Editing a minibinder against a phage head-tail connector protein

The target is a phage gp6-like head-tail connector protein, or possibly one domain of it: MLEKIKMSLRIKHTALDDELIDMIAAAKKDLARVGIINITDEDTLIIQAVKLYCKWHLNYESDADRYKEAYTSMAQSLSMSGDYSV

The starting minibinder is: SAYLLELVAETISKAKRIINKFYKRGRLSKEMYDKLIEFLDEFEKADEDEVEEYIERFENLIEEMREKGVNEELVEKLEAFLKIFEILMATS

In silico complex, binder last:
């Protein structure tokens, strides 16, 4: 997960690794809050949602509002799809 | 990009899983099942520059299902997949 997130953020060093690990954990907790459970680090849609979460919180390219809206819609839609719940 | 197509293929796979559940439970006609699966099979083969057109065709198919009164619960789930496709297109 971490390396895919770093690639999306164009980060090639390790200086932010601990902060990104904490942010990935926070994203997964927020996904669980909206009913997205039984996730794996290999699910490409979950990886995409976590990328949006990180770009939102880091204000990536000064576009945090766009990434907040995209993350929120993605999380809601994944939850409503029924593929991540029982 | 190749990443967009990977995300689209995963989304299609998940949508098919839901459609199969409704069909196996007798909650979707064979005619509508065949139409949905045939469409998604075509969409899965799309090039990157065709993805937006297939998303529009998917939206039109969902609206046809709604107008015909096809299973409201399935329509709501397919609308969730439509939104996922739109987000992927906007952010990939």
């Amino acid at each position: 997960m971490l390396e895919k997130i770093k690639m999306s953020l164009r980060i090639k060093h390790t200086a932010l690794d601990d902060e990104l690990i904490d942010m990935i954990a926070a994203a997964k907790k927020d996904l669980a809050r909206v009913g997205i459970i039984n996730i794996t680090d290999e699910d490409t849609l979950i990886i995409q949602a976590v990328k949006l979460y990180c770009k939102w919180h880091l204000n990536y390219e000064s576009d945090a509002d766009r990434y907040k809206e995209a993350y929120t819609s993605m999380a809601q839609s994944l939850s409503m799809s029924g593929d991540y719940s029982v | 990009s190749a990443y967009l197509l990977e995300l689209v293929a995963e989304t299609i796979s998940k949508a098919k899983r839901i459609i199969n559940k409704f069909y196996k439970r007798g909650r979707l006609s064979k005619e509508m099942y065949d139409k949905l699966i045939e469409f998604l099979d075509e969409f899965e083969k799309a090039d990157e520059d065709e993805v937006e057109e297939y998303i529009e065709r998917f939206e039109n198919l969902i609206e046809e299902m709604r107008e015909k009164g096809v299973n409201e619960e399935l329509v709501e789930k397919l609308e969730a997949f439509l939104k996922i496709f739109e987000i992927l297109m906007a952010t990939s």

All structures and binding effects here are computational predictions, with no experimental measurement behind them.

The first mutant carries K14H, and its predicted binding is about unchanged. Lys14, on the binder's first helix, forms salt bridges with the target's Asp43 and Asp83, touches Leu45 and hydrogen bonds to Tyr84. Histidine gives up the salt bridges and Leu45, but hydrogen bonds to both Asp83 and Tyr84, which may compensate. The starting design remains the reference, the best design so far, on which each mutant is built.

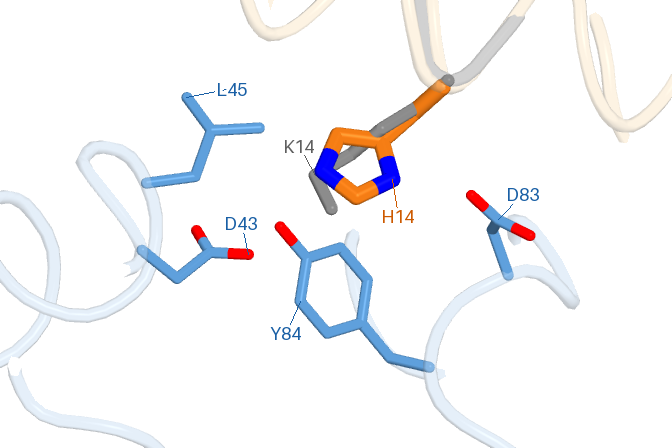
K14H beside the target's Asp43, Leu45, Asp83 and Tyr84, with the old side chain in gray, the new one in orange and target residues in blue. The close-ups each come from a single predicted structure, whose polar contacts are dashed; the text follows the consensus of the predictions, so the two can differ.

With I87D, the modelled interaction gets weaker. Ile87, on the binder's fourth helix, lies against the target's Ser73 and Met74. Aspartate hydrogen bonds to Ser73 but leaves Met74, and the binder's nearby Ile84 loses that methionine too. A hydrogen bond seems poor payment for putting a charge on a greasy surface. Ile87 stays.

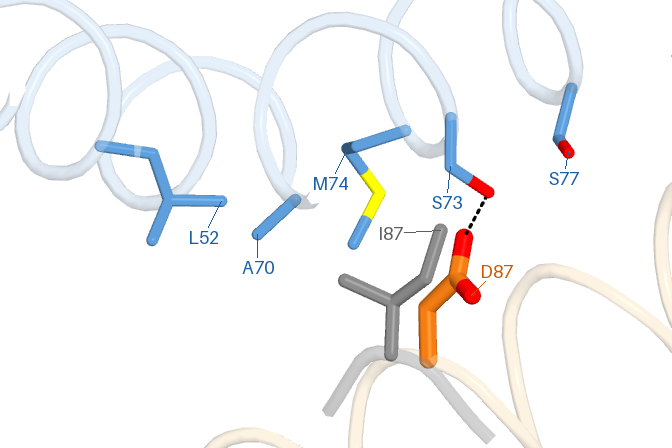
I87D with the target's Ser73, Met74 and their neighbours.

Combining R17P, L88F and A90S gives a mutant that is far less likely to bind, by the model. In the reference, Arg17 pairs with the target's Asp83, Leu88 touches Leu45, and the backbone of Ala90 hydrogen bonds to Arg66. The mutant cannot be placed reliably on the target, so its contacts are unknown. Proline inside the first helix is a natural suspect, since it breaks backbone hydrogen bonding, but no edit is tested alone. All are dropped.

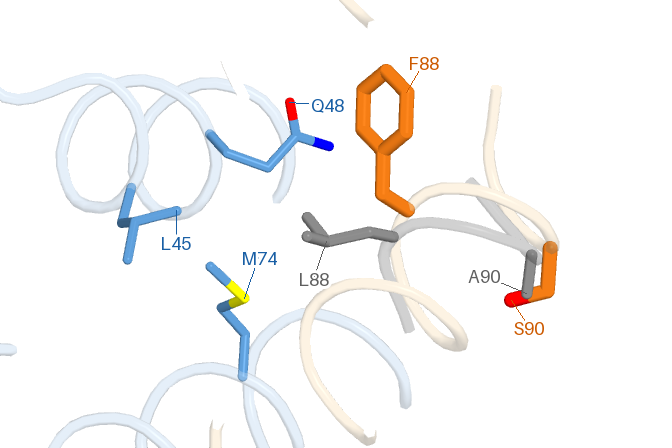
L88F and A90S with the target's Leu45, Gln48 and Met74.

Together, L7P, F81M and T91S are predicted to impair binding severely. The binder's Leu7 covers the target's Thr44, Leu45 and Gln48, whereas proline keeps only Gln48, and the binder's Tyr3 loses its hydrogen bonds to Gln48 and Lys51. Met81 touches the target's Ser81 as phenylalanine did, while Ser91 hardly reaches Leu52, which threonine rested against. A proline-distorted first helix could explain the result, though the blame may be shared. The reference is unchanged.

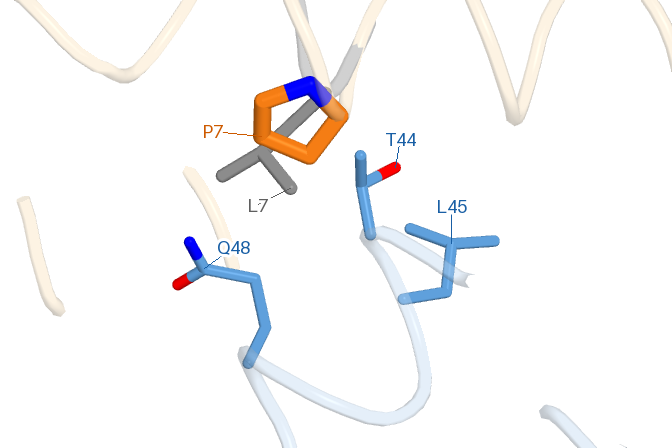
L7P with the target's Thr44, Leu45 and Gln48.

The F81W mutant is expected to be a stronger binder. Phe81, on the binder's fourth helix, touches only the target's Ser81. Tryptophan also reaches Leu45 and Asp83, and hydrogen bonds to the Ser81 backbone. The larger ring and its NH donor, which phenylalanine lacks, plausibly suit this partly polar spot. The binder's Ile18 and Lys77 also come up against the target's Gly82, while Leu7 slips off Thr44. This mutant becomes the reference.

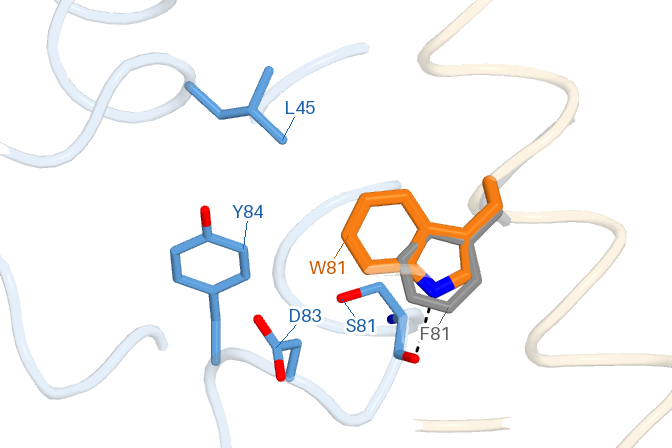
F81W with the target's Leu45, Ser81, Asp83 and Tyr84.

Next comes L7A, and the modelled interaction gets weaker. In this reference the binder's Leu7 leans on the target's Gln48. Alanine only grazes Thr44 and Leu45, and the binder's Tyr3 loses its hold on Gln48 as well. In this setting, shortening the side chain appears to loosen the start of the first helix from the target. Leucine is kept.

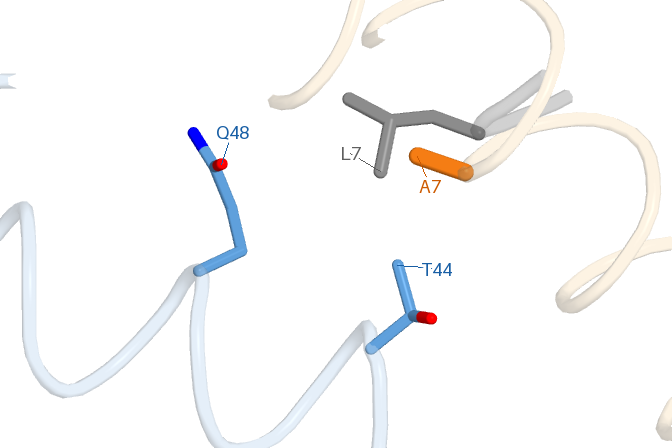
L7A with the target's Thr44 and Gln48.

W81S makes the design far less likely to bind, by the model. Tryptophan's contacts with the target's Leu45, Ser81 and Asp83 vanish, along with its hydrogen bond, and serine finds no lasting partner. The binder's Ile18 also leaves Gly82 and Asp83. Serine can donate a hydrogen bond but is presumably too short to deliver it here. Trp81 stays.

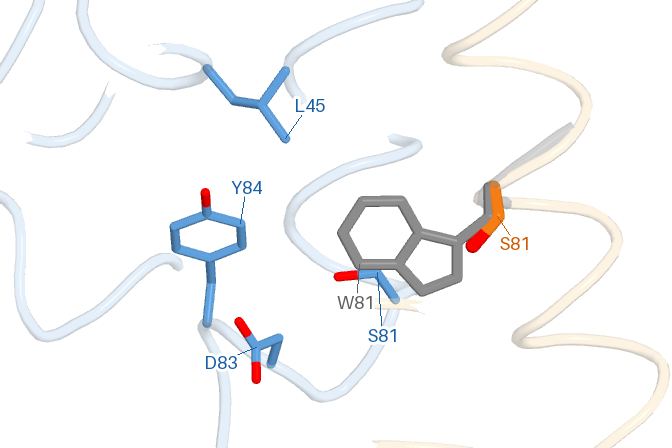
W81S with the target's Leu45, Ser81, Asp83 and Tyr84.

K77R leaves the modelled interaction about as strong as before. The binder's Lys77, on the fourth helix, rests against the target's Ser81 and Gly82. Arginine does the same and adds a hydrogen bond to the backbone of Met80. That bond brings no clear gain, perhaps because water serves an exposed backbone just as well. The edit is not kept.

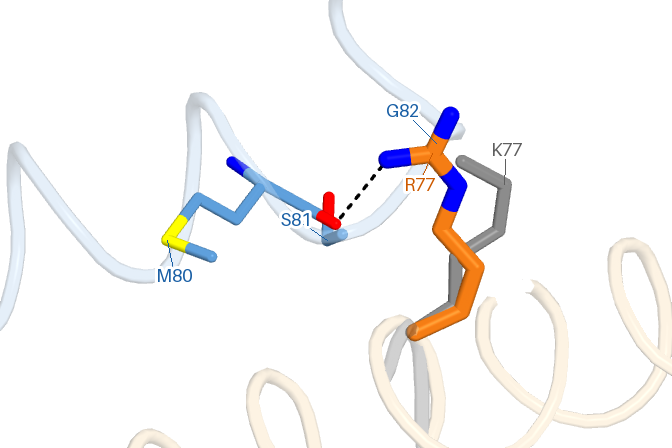
K77R with the target's Met80, Ser81 and Gly82.

W81H is predicted to improve binding. Histidine gives up tryptophan's contact with the target's Leu45 and its bond to the Ser81 backbone, but still touches Ser81 and Asp83 and now hydrogen bonds to Asp83. On the binder's first helix, Glu6 and Leu7 settle against Thr44, while Arg17 loses its salt bridge to Asp83. Size alone evidently does not decide this position: a ring that reaches the aspartate with a donor seems the better fit. The His81 mutant is the new reference.

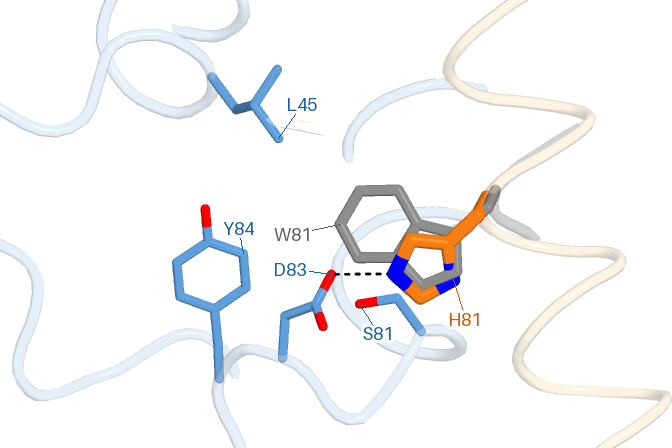
W81H with the target's Leu45, Ser81, Asp83 and Tyr84.

A mutant with A15Q, K77R and H81R is expected to be a much weaker binder. Binder position 15 has no stable target contact either way, and Arg77 touches the target's Ser81 as lysine did. Arg81 replaces histidine's hydrogen bond to Asp83 with a salt bridge and bonds to the Ser81 backbone, while the binder's Tyr3 loses Lys51 and Glu6 leaves Thr44. K77R was neutral earlier, so suspicion falls on a flexible arginine replacing the ring, or on Gln15 disturbing the fold. The contacts do not settle it, and none of the edits is kept.

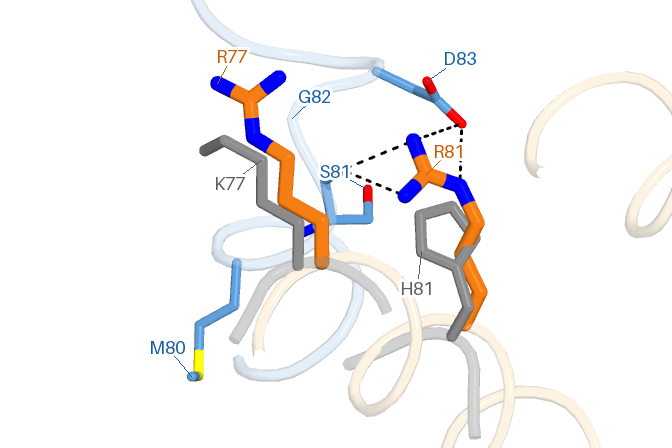
H81R and K77R with the target's Met80, Ser81, Gly82 and Asp83.

With E6N, K14R and I84L, the modelled interaction gets much weaker. The binder's Asn6 only brushes the target's Thr44, which glutamate lay against. Arg14 forms salt bridges with both Asp43 and Asp83 but loses lysine's contact with Leu45. Leu84 keeps Ser77 and Leu78 but misses Met74, which isoleucine reached. The binder's His81 also loses Asp83, possibly crowded out by the arginine. Added salt bridges do not rescue this combination, though no single edit can be blamed. The reference stands.

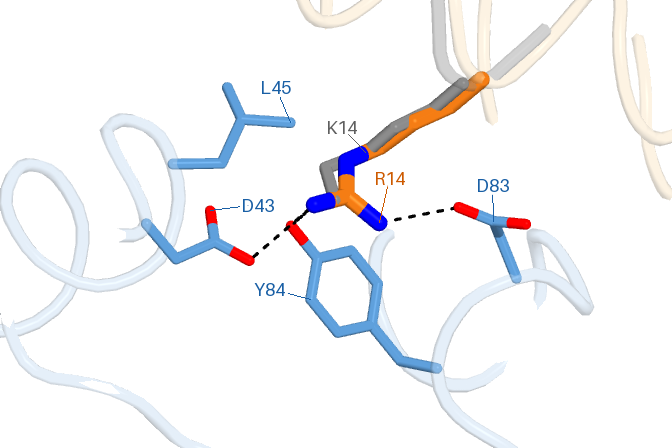
K14R with the target's Asp43, Leu45, Asp83 and Tyr84.

L7A, now made alongside His81, has little predicted effect on binding. Leucine's contacts with the target's Thr44 and Gln48 fade, and the binder's Tyr3 loses its hydrogen bonds to Gln48 and Lys51. However, the binder's Glu10, Ile84 and Leu88 pick up Thr44, Leu45 and Gln48, respectively. These shifts may cover for the leucine, which would explain why an edit that was costly alongside Trp81 is tolerated here. It is not adopted.

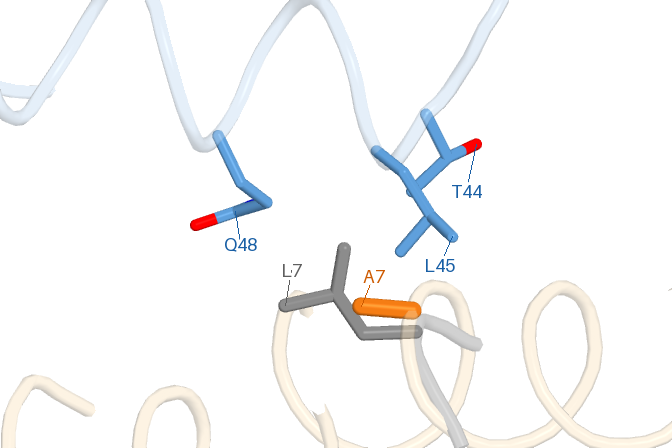
L7A with the target's Thr44, Leu45 and Gln48.

The F39I mutant is about as likely to bind as the reference, by the model. Position 39 sits on the binder's second helix, and neither side chain makes a lasting contact with the target. Swapping one hydrophobic residue for another away from the interface seems to matter little, and Phe39 stays.

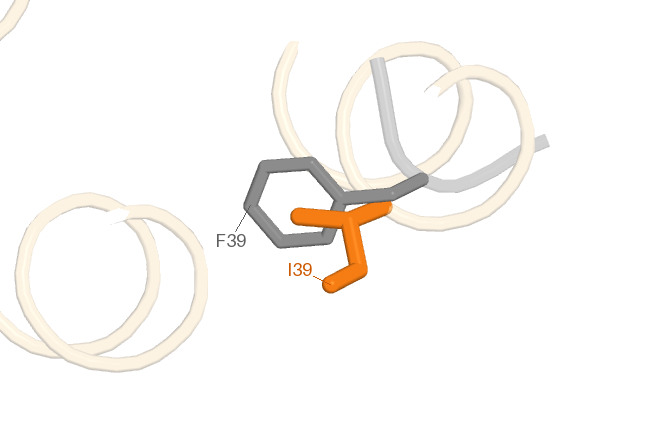
F39I, with no target residue close enough to be drawn.

Y3E, L7M and E76K together are predicted to improve binding. The binder's Tyr3 hydrogen bonds to the target's Gln48 and Lys51, whereas Glu3 forms a salt bridge with Lys51. Met7 keeps leucine's contact with Gln48 but not Thr44, and position 76 has no steady partner as glutamate or lysine. On the binder's fourth helix, Thr91 gains a hydrogen bond to Gln48 and Ile84 reaches Leu45. The new charge pair is an appealing explanation, but the credit belongs to the set. All three edits enter the reference.

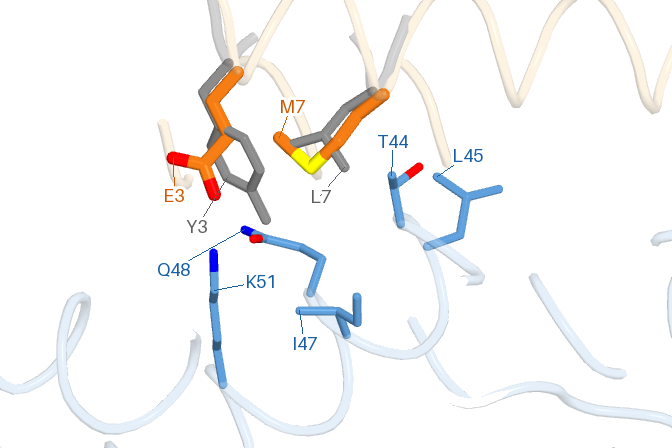
L7M and Y3E with the target's Thr44, Leu45, Ile47, Gln48 and Lys51.

The mutant carrying I84R, L88E and A90P is far less likely to bind, by the model. In the reference, the binder's Ile84 nestles among the target's Leu45, Met74, Ser77 and Leu78, Leu88 touches Leu45, and the Ala90 backbone bonds to Arg66. No dependable arrangement of the complex emerges for the mutant. Charges are costly to bury against such hydrophobic residues, and proline may disrupt the helix end, so any of the edits could contribute. They are discarded.

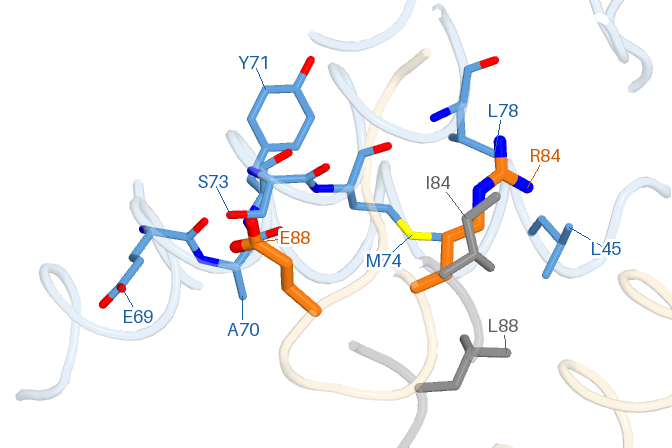
I84R and L88E, laid onto the earlier design's pose, with target residues including Leu45, Met74 and Leu78.

K14V is predicted to impair binding sharply. Valine still touches the target's Asp83 and Tyr84, but loses lysine's salt bridge to Asp43 and its contact with Leu45. The binder's Lys77 and Ala80 also come away from the target's Ser81. Histidine gave up Asp43 and Leu45 earlier at no clear cost, so those losses are unlikely to be the whole story. Valine offers no polar group to this acidic patch and is a poor helix former, either of which may matter. Lys14 stays.

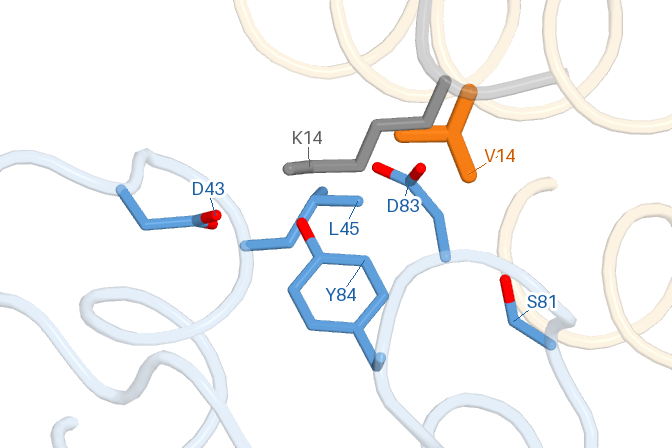
K14V with the target's Asp43, Leu45, Ser81, Asp83 and Tyr84.

After K21Y, the modelled interaction is much the same. Lys21, on the binder's first helix, only skims the target's Val86, and tyrosine makes no stable contact at all. The position appears too peripheral for an aromatic ring to help, so the lysine remains.

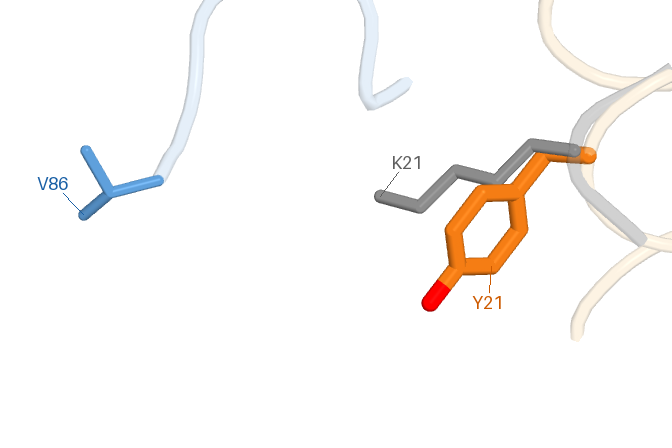
K21Y with the target's Val86.

The K83F mutant is expected to be a far weaker binder. At this position on the binder's fourth helix, lysine and phenylalanine alike hardly meet the target's Ser77, so direct contacts do not explain the drop. Elsewhere, the binder's His81 loses its contact and hydrogen bond with the target's Asp83, which pairs with Lys14 and Arg17 instead. The effect may be indirect, through a shift that unseats the histidine. The edit is rejected.

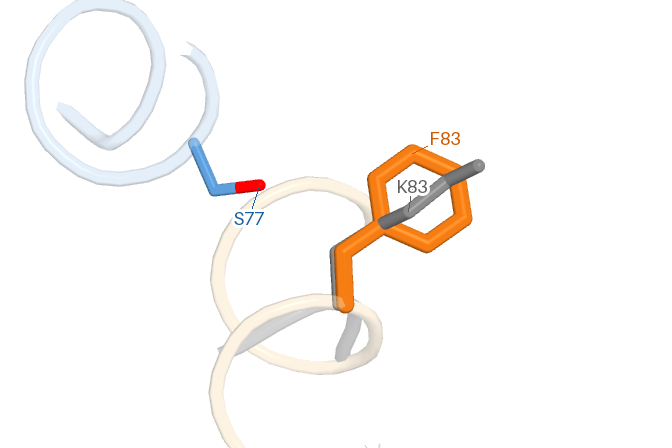
K83F with the target's Ser77.

The best design overall is the reference carrying Y3E, L7M, E76K and F81H, the last reached by way of tryptophan. It is expected to be a far stronger binder than the starting design, and its interface is predicted with confidence.

Its sequence is: SAELLEMVAETISKAKRIINKFYKRGRLSKEMYDKLIEFLDEFEKADEDEVEEYIERFENLIEEMREKGVNEELVKKLEAHLKIFEILMATS

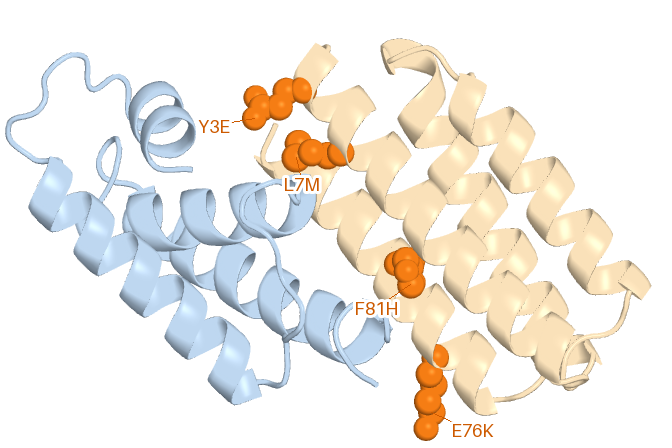
The whole final complex, with the target in pale blue, the binder in pale orange and the side chains that differ from the start as orange spheres.

Against this target, the predictions favor a binder whose first and fourth helices cover a hydrophobic patch and meet the polar groups around it. The binder's Ile84, Ile87 and Leu88 supply the nonpolar centre, against the target's Leu45, Met74 and Leu78, with Ala80 close against Ser77, Met80 and Ser81. Binder position 81 does best with a ring that can donate a hydrogen bond, above all histidine directed at the target's Asp83. Position 14 suits a polar side chain with some reach, lysine or histidine, by the target's Asp83 and Tyr84. At the other end, the binder's Glu3 opposite the target's Lys51, with Met7 and Thr91 at Gln48, belongs to the best combination, though none is tested alone.

The predictions disfavor serine at binder position 81, valine at 14, aspartate at 87 and phenylalanine at 83, while the cost of alanine at 7 depends on the rest of the design. Mutants with proline in a contacting helix, or charges at 84 and 88, also fare badly, although those edits only appear in combinations. Extra salt bridges to the target's Asp83 are no guarantee of stronger predicted binding, particularly when the binder's His81 loses its hydrogen bond there.